Student: What is the target, and where is the site?

Tutor: It is a helix-turn-helix transcriptional regulator from Micrococcaceae, possibly just one domain. The site spans helices and neighbouring loops. Every structure and binding outcome here is computed, not measured.

Student: The target sequence is MRLKNRDLLRAMVIVQEDVDTARKTGRPIPASKTPQRALADRAGVTGGFINHLTSGRRKSCEPRTAERISEALQIPLDVLFDSDETHGRSKKVSPKK

The starting binder, a nanobody numbered sequentially along its chain, is EVQLVESGGGLVQPGGSLRLSCAASGYFFLVRFIGWYRQAPGKGREFVAAIFRDGVTAYADSVKGRFTISRDNSKNTVYLQMNSLRAEDTAVYYCAANLPGSSRVMYWGQGTQVTVSS

Backbone model:
Amino acid sequence: MRLKNRDLLRAMVIVQEDVDTARKTGRPIPASKTPQRALADRAGVTGGFINHLTSGRRKSCEPRTAERISEALQIPLDVLFDSDETHGRSKKVSPKK
Amino acid sequence: EVQLVESGGGLVQPGGSLRLSCAASGYFFLVRFIGWYRQAPGKGREFVAAIFRDGVTAYADSVKGRFTISRDNSKNTVYLQMNSLRAEDTAVYYCAANLPGSSRVMYWGQGTQVTVSS
């Protein structure tokens, strides 16, 4: 499944920008954000895998991994991920896996 | 259930401004986050901005610095202030809320058209 809305994912997961901002301003990292290692553990992947998704180096993942990420972040799968089908198809039924 | 009603869309020249409103009814204080997505013709819905229950805001890179999301809890309303509008901002803008319940759902408004044309 392809990652859709990478900026929303980055809003829900602690990224380096958040650490840098917290250091510069003296404010804590927002409690609403999940550490990358915690998300990786819940999704059954490495922390590096999550970092590659948030940075854009990785644009897709296996359907089971996408489901686990969506469950861990408590948002619908189709808000974060699209199927790996080619763009330009006029209509799509929400896939059930 | 949550009902969402968008307003404030319209036609504006490049460089102009618009303010979108999303009035929510029902369980507004229970939402985890509420925000804005947009859909240009022939494209999927793209994340624009969100505000979380704790007040944290997030923006798509394409709108950062130009758009500001805010919330007025006394009116159960979320606003998107859109400045320095460009032709590529032309889309239907949808308000959406994530309600953490028995089934991690998103509630969508009907959309409001924003057209940026010279």

How do they meet?

Tutor: The binder's CDR1 and CDR3 loops lie along the target's Glu71 to Val79 stretch. CDR2 faces Ala11, Met12, Pro30 and Ser32, and the framework reaches Asn5, Asp7, Leu8 and Val79. Edited residues are always the binder's, and their partners the target's. Each round is compared with the parent sequence, the best so far.

Student: In CDR1, Leu30 has no lasting contact; in CDR2, Phe52 rests on Ala11 and Met12. Is L30S+F52W favourable for binding?

Tutor: Yes, it is predicted to be, and becomes the parent sequence. Trp52 also reaches Leu8 and target Ser32, while Ser30 stays clear. The larger ring probably covers the patch better, though neither edit is tested alone.

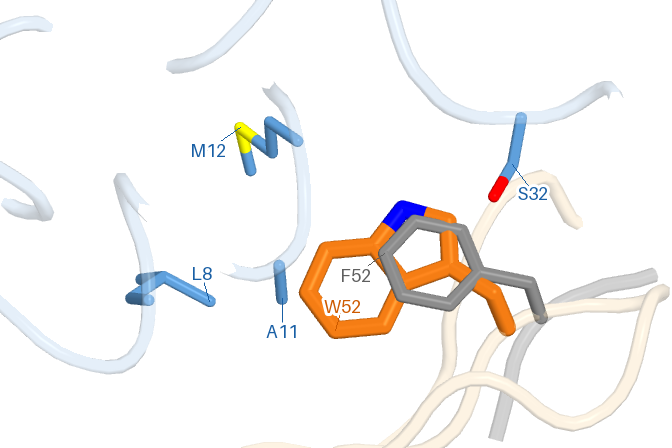
F52W beside target Leu8, Ala11, Met12 and Ser32, with the old side chain gray, the new orange and the target blue. Dashes in these pictures mark polar contacts in a single prediction; a bond that most other predictions lack is treated as absent in the text.

Student: CDR1's Phe33 touches Met12 and Ile75, and Trp52 covers its patch. What would you anticipate from F33Y+W52F?

Tutor: A steep predicted decline, with no reliable binding arrangement. A hydroxyl among nonpolar partners, the smaller ring at 52, or both could be responsible.

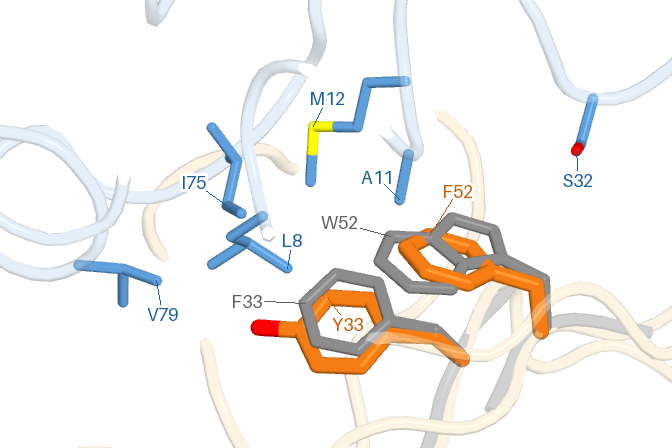
F33Y+W52F laid onto the parent pose, near target Leu8, Ala11, Met12 and Ile75.

Student: CDR1's Arg32 hydrogen-bonds to the Leu73 and Gln74 backbone. Phe33 touches Met12 and Ile75, and CDR3's Ser103 meets Gln74 and bonds backbone to backbone with Ile75. Is R32T+F33Y+S103G expected to increase affinity?

Tutor: No, a large decrease is expected, and the placement becomes uncertain. Threonine may be too short to replace arginine, but the edits cannot be separated.

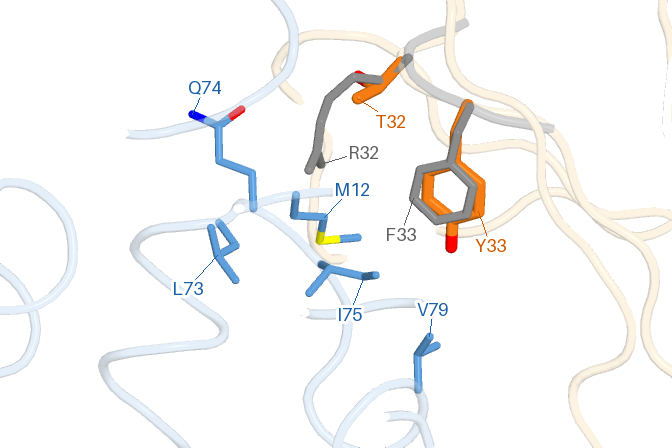
R32T and F33Y laid onto the parent pose, near target Met12, Leu73, Gln74 and Ile75.

Student: Besides Trp52's patch, CDR2's Asp54 hydrogen-bonds to Ala31 and target Ser32, and CDR3's Met106 leans on Pro76. What does W52R+D54G+M106L do to affinity?

Tutor: It lowers predicted affinity sharply, leaving no trustworthy pose. Putting a charge on a largely nonpolar patch and removing a hydrogen-bonding side chain are both plausible costs.

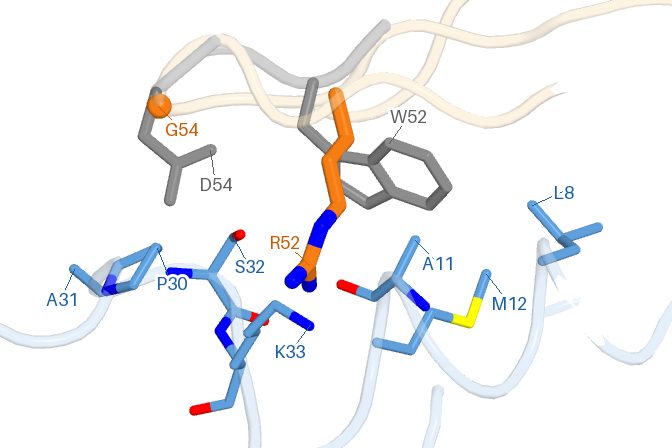
W52R and D54G laid onto the parent pose, near target Leu8, Met12, Ala31 and Ser32.

Student: Arg32 bonds to the Leu73 and Gln74 backbone. Does R32N alone damage binding?

Tutor: It does; predicted binding suffers badly and the binder has no dependable position. Asparagine can donate hydrogen bonds, but probably lacks the reach and positive charge that suit those backbone oxygens.

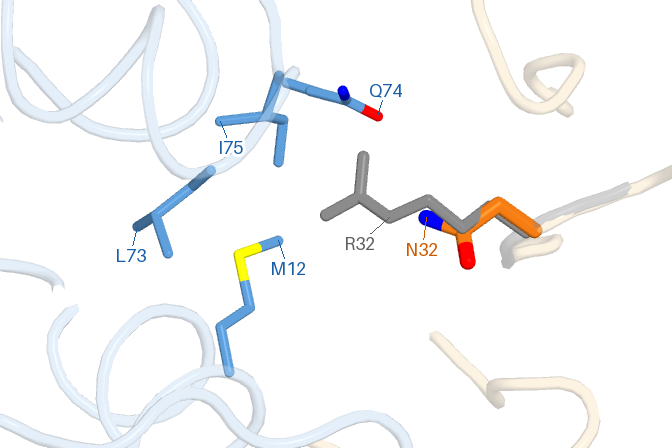
R32N laid onto the parent pose, near target Leu73, Gln74 and Ile75.

Student: Arg32 has those same bonds, and CDR2's Tyr59 grazes Asp7. How would you rate R32H+Y59R for affinity?

Tutor: Negative, by prediction, again with an uncertain pose. Histidine is shorter and mostly neutral, so it may replace arginine poorly; Arg59's share is unknown.

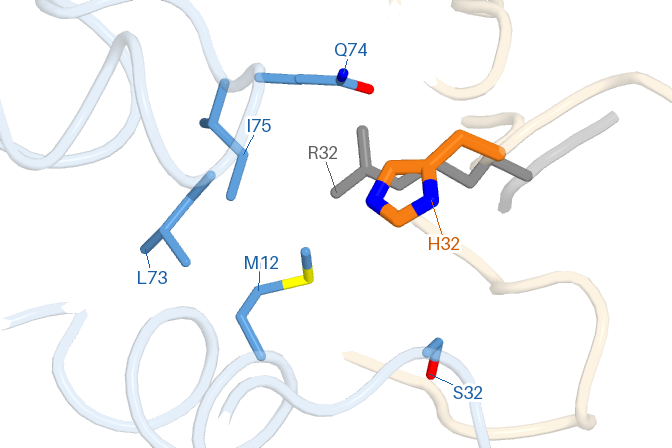
R32H near target Leu73, Gln74 and Ile75.

Student: CDR3's Arg104 lies against Glu71 and forms a salt bridge with it. Is R104A favourable?

Tutor: Yes, the prediction is favourable, and this becomes the parent sequence. Ala104 nestles against Gln74 and Ile75. The framework's Tyr37 regains Val79 and Phe47 regains a backbone bond to Asn5, though Phe33 and Trp52 lose Met12. Perhaps the binder seats better, and that salt bridge contributed little.

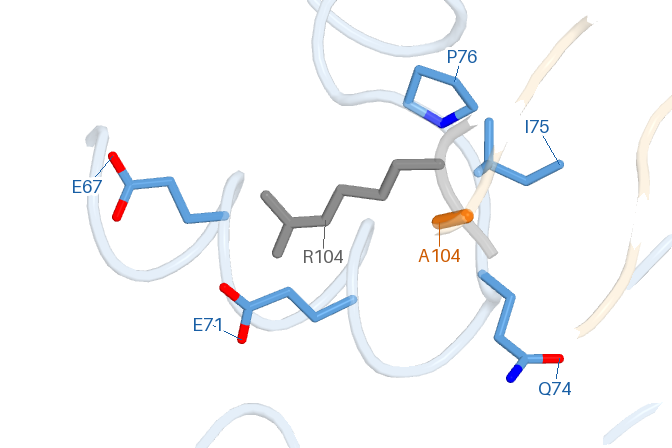
R104A near target Glu71, Gln74 and Ile75.

Student: Phe33 now rests on Ile75. What would you anticipate from F33Y alone?

Tutor: A large decline in modelled binding. The binder shifts, Tyr33 meets Met12 instead, and Arg32 loses its bond to Gln74. The hydroxyl probably fits this nonpolar spot poorly, which could also explain the earlier rounds containing it.

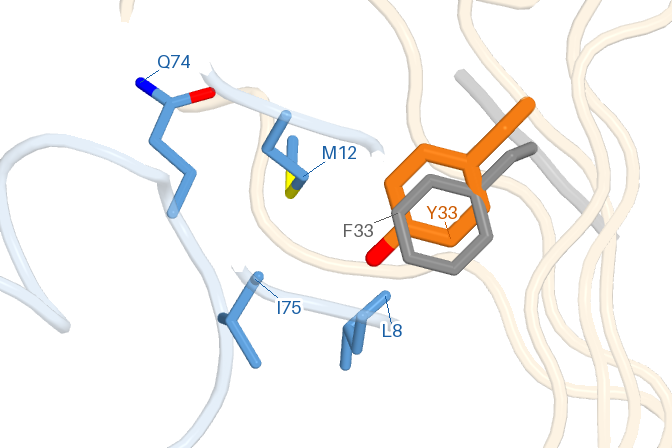
F33Y near target Leu8, Met12, Gln74 and Ile75.

Student: In CDR2, Val56 touches Pro30 and Ala58 skims Ala11; Ala104 sits against Gln74 and Ile75. Is V56N+A58G+A104R expected to increase affinity?

Tutor: Yes, an increase is expected, giving a new parent sequence. Asn56 keeps Pro30, reaches target Lys33, and hydrogen-bonds to target Ser32 and the Ala11 backbone. Gly58 still only skims Ala11. Arg104 touches Glu71, Gln74 and Ile75, and its salt bridge is now with Glu67. The CDR2 bonds may outweigh arginine's earlier cost, or arginine may fit better here; no edit is isolated.

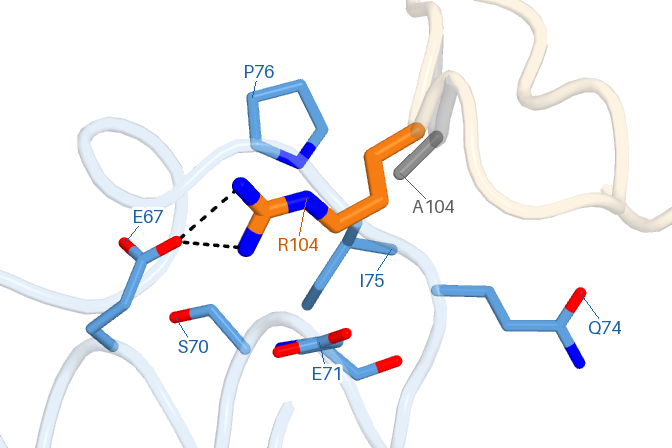
A104R near target Glu67, Glu71, Gln74 and Ile75.

Student: Arg32 still holds the Leu73 and Gln74 backbone, and CDR3's Gly101 bonds through its own backbone to Gln74. What does R32H+G101N do to affinity?

Tutor: It lowers it in the prediction. His32 only brushes those residues and Asn101 has no stable partner. Losing both sets of bonds probably loosens the hold on this loop.

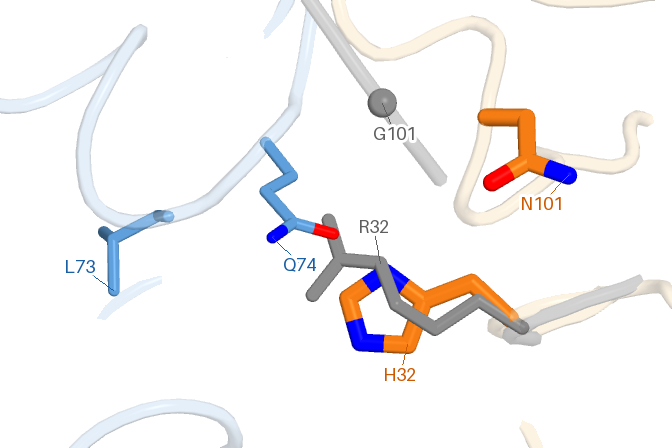
R32H+G101N near target Leu73 and Gln74, with the old binder laid onto the new pose.

Student: Ser103 has no lasting contact in this parent sequence. Does S103G damage binding?

Tutor: It doesn't; predicted binding is stable, and the parent sequence stays. Gly103 lightly touches Gln74 and Ile75, so the serine side chain seems dispensable.

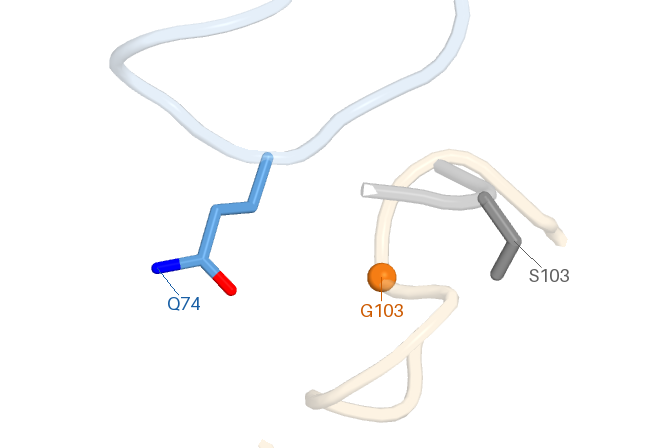
S103G near target Gln74, with the old binder laid onto the new pose.

Student: CDR3's Leu99 has no regular partner, and Gly101 bonds to Gln74. How would you rate L99G+G101L?

Tutor: Null, most likely, so it is not carried forward. Gly99 stays clear and Leu101 merely grazes Gln74, while Arg104 gains Ser70 and a bond to the Ile75 backbone. Either that compensates or Gly101's bond matters little.

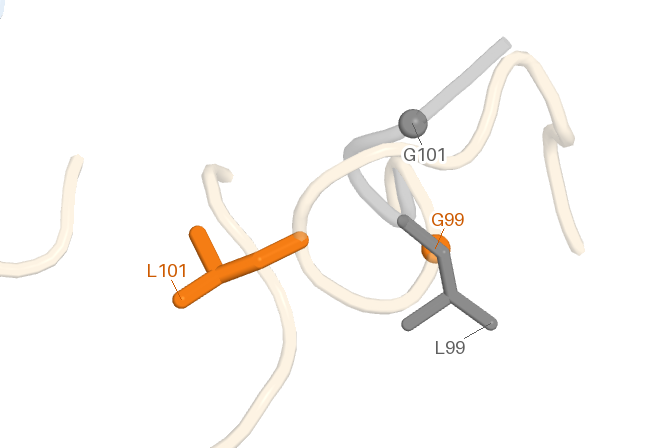
L99G+G101L, with the old binder laid onto the new pose and no target residue close enough to draw.

Student: Arg32 bonds to Leu73 and Gln74, Asp54 to Ala31 and target Ser32, and Asn56 to Ala11 and that same serine. Is R32H+D54E+N56A favourable?

Tutor: No, it is predicted to be strongly unfavourable, without a convincing pose. Shortening, lengthening and removing hydrogen-bonding groups probably disturbs both target loops at once.

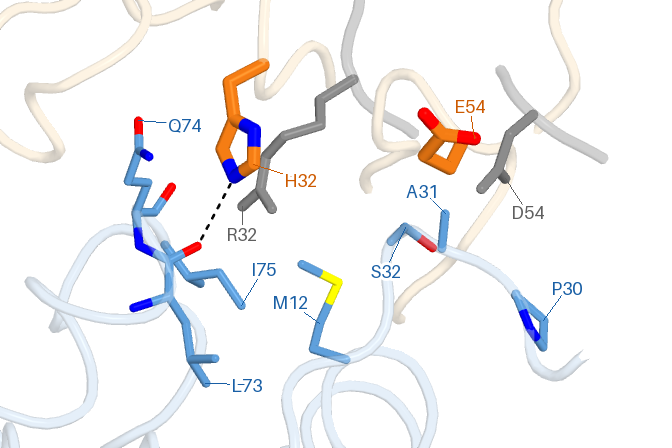
R32H and D54E near target Ala31, Ser32, Leu73 and Gln74.

Student: Asn56 has those bonds, Gly58 skims Ala11, and CDR3's Pro100 brushes Gln74. What would you anticipate from N56D+G58L+P100K?

Tutor: A severe predicted decline, with the placement unresolved. Aspartate cannot donate a bond to a backbone oxygen, leucine may crowd Ala11, and losing proline may loosen CDR3. Any could contribute.

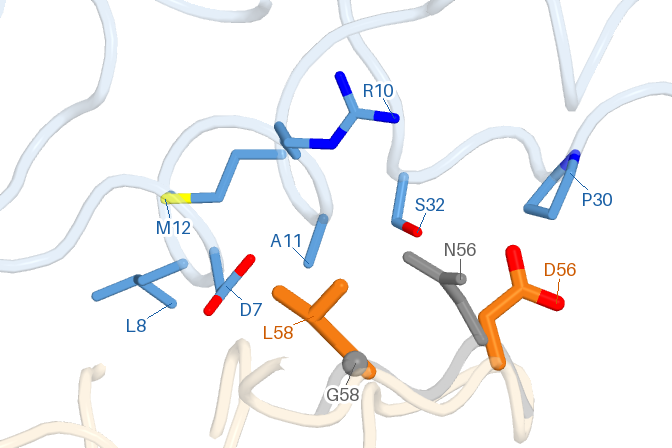
N56D and G58L laid onto the parent pose, near target Asp7, Ala11, Pro30 and Ser32.

Student: Trp52 spans Leu8, Ala11, Met12 and target Ser32. Is W52I expected to increase affinity?

Tutor: No, a large decrease is expected. Ile52 keeps only Leu8 and Met12, the binder shifts, and Arg32 loses its bond to Gln74. Being nonpolar seems insufficient without the broad, flat ring.

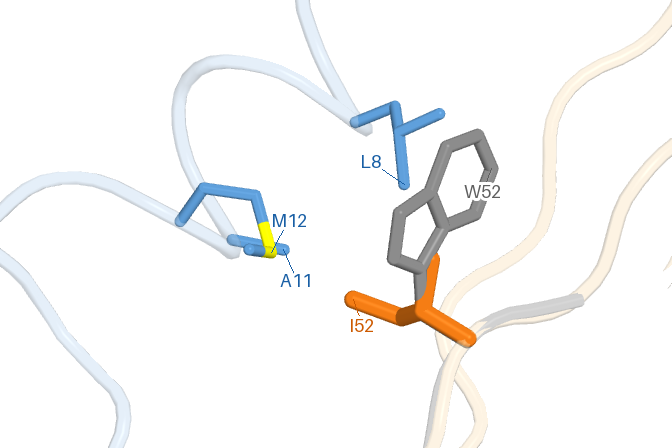
W52I near target Leu8, Ala11 and Met12, with the old binder laid onto the new pose.

Student: Phe33 rests on Ile75, and Gly101 bonds to Gln74. What does F33K+G101T do to affinity?

Tutor: It greatly lowers modelled affinity. The binder's Lys33 hardly reaches Ile75, Thr101 has no firm contact, and CDR3's Asn98 loses its bond to the Gln74 backbone. Since position 101 tolerated leucine, the charge replacing the ring is the likelier cause, though not isolated.

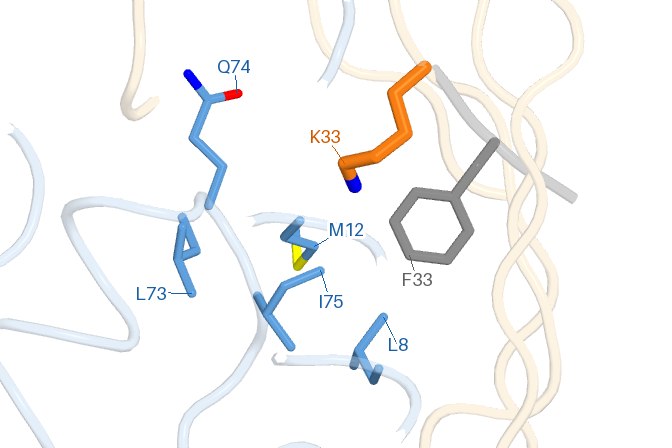
F33K near target Leu8, Met12 and Ile75.

Student: Leu99 makes no sustained contact. Does L99F damage binding?

Tutor: It doesn't; computed binding holds steady, and the parent sequence is kept. Phe99 also stays off the target, so this side chain appears to matter little.

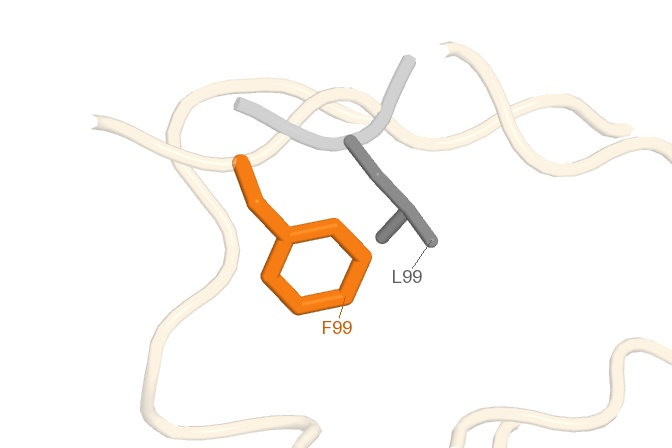
L99F, with no target residue close enough to draw.

Student: Trp52 covers its patch, while Asn98 and Gly101 both hydrogen-bond to Gln74. How would you rate W52F+N98D+G101N?

Tutor: Strongly negative, by prediction. Phe52 misses Leu8, Asp98 only grazes Gln74 and Ile75, and Asn101 has no steady partner. Reduced ring coverage and lost bonds may add up.

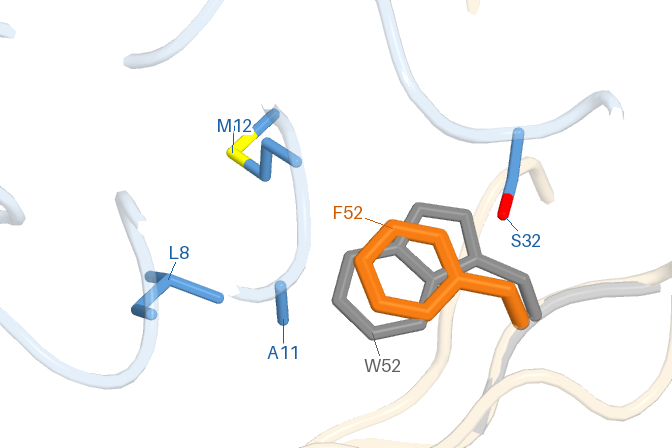
W52F near target Leu8, Ala11, Met12 and Ser32.

Student: Which design is best overall?

Tutor: The one carrying L30S+F52W+V56N+A58G, with Arg104 restored. It is predicted to bind far better than the start, with a confidently modelled interface: EVQLVESGGGLVQPGGSLRLSCAASGYFFSVRFIGWYRQAPGKGREFVAAIWRDGNTGYADSVKGRFTISRDNSKNTVYLQMNSLRAEDTAVYYCAANLPGSSRVMYWGQGTQVTVSS

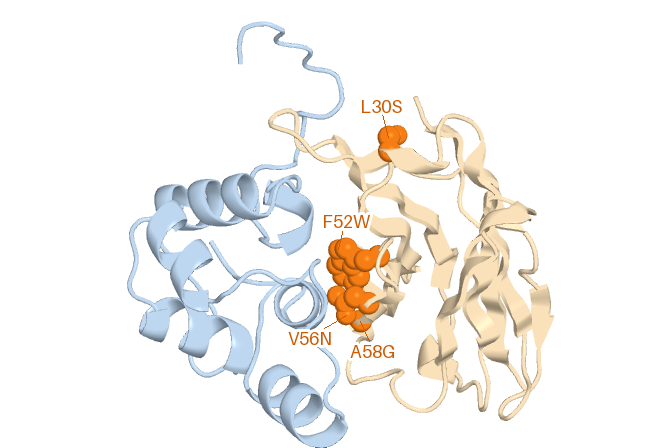
The final complex, with the target pale blue, the binder pale orange and side chains that differ from the start as orange spheres.

Student: What does this target want from a binder?

Tutor: The predictions favour a long, positive hydrogen-bond donor, Arg32, against the target's Leu73 and Gln74 backbone, and a plain aromatic ring, Phe33, against Ile75. They favour a broad ring, Trp52, over Leu8, Ala11 and Met12. Single edits support all three.

With less direct evidence, they favour short polar side chains, Asp54 and Asn56, at the target's Pro30 to Lys33 loop, a small residue at binder position 58, and Asn98 bonding to Gln74. The binder's Tyr37, Phe47 and Met106 add packing, and its Asp61 pairs with target Arg6 despite the like charge of nearby Asp7.

Binder positions 99 and 103 look tolerant, and the best choice at 104 may depend on the rest of the design. The predictions argue against shortening Arg32, adding a hydroxyl or charge to Phe33, and shrinking Trp52.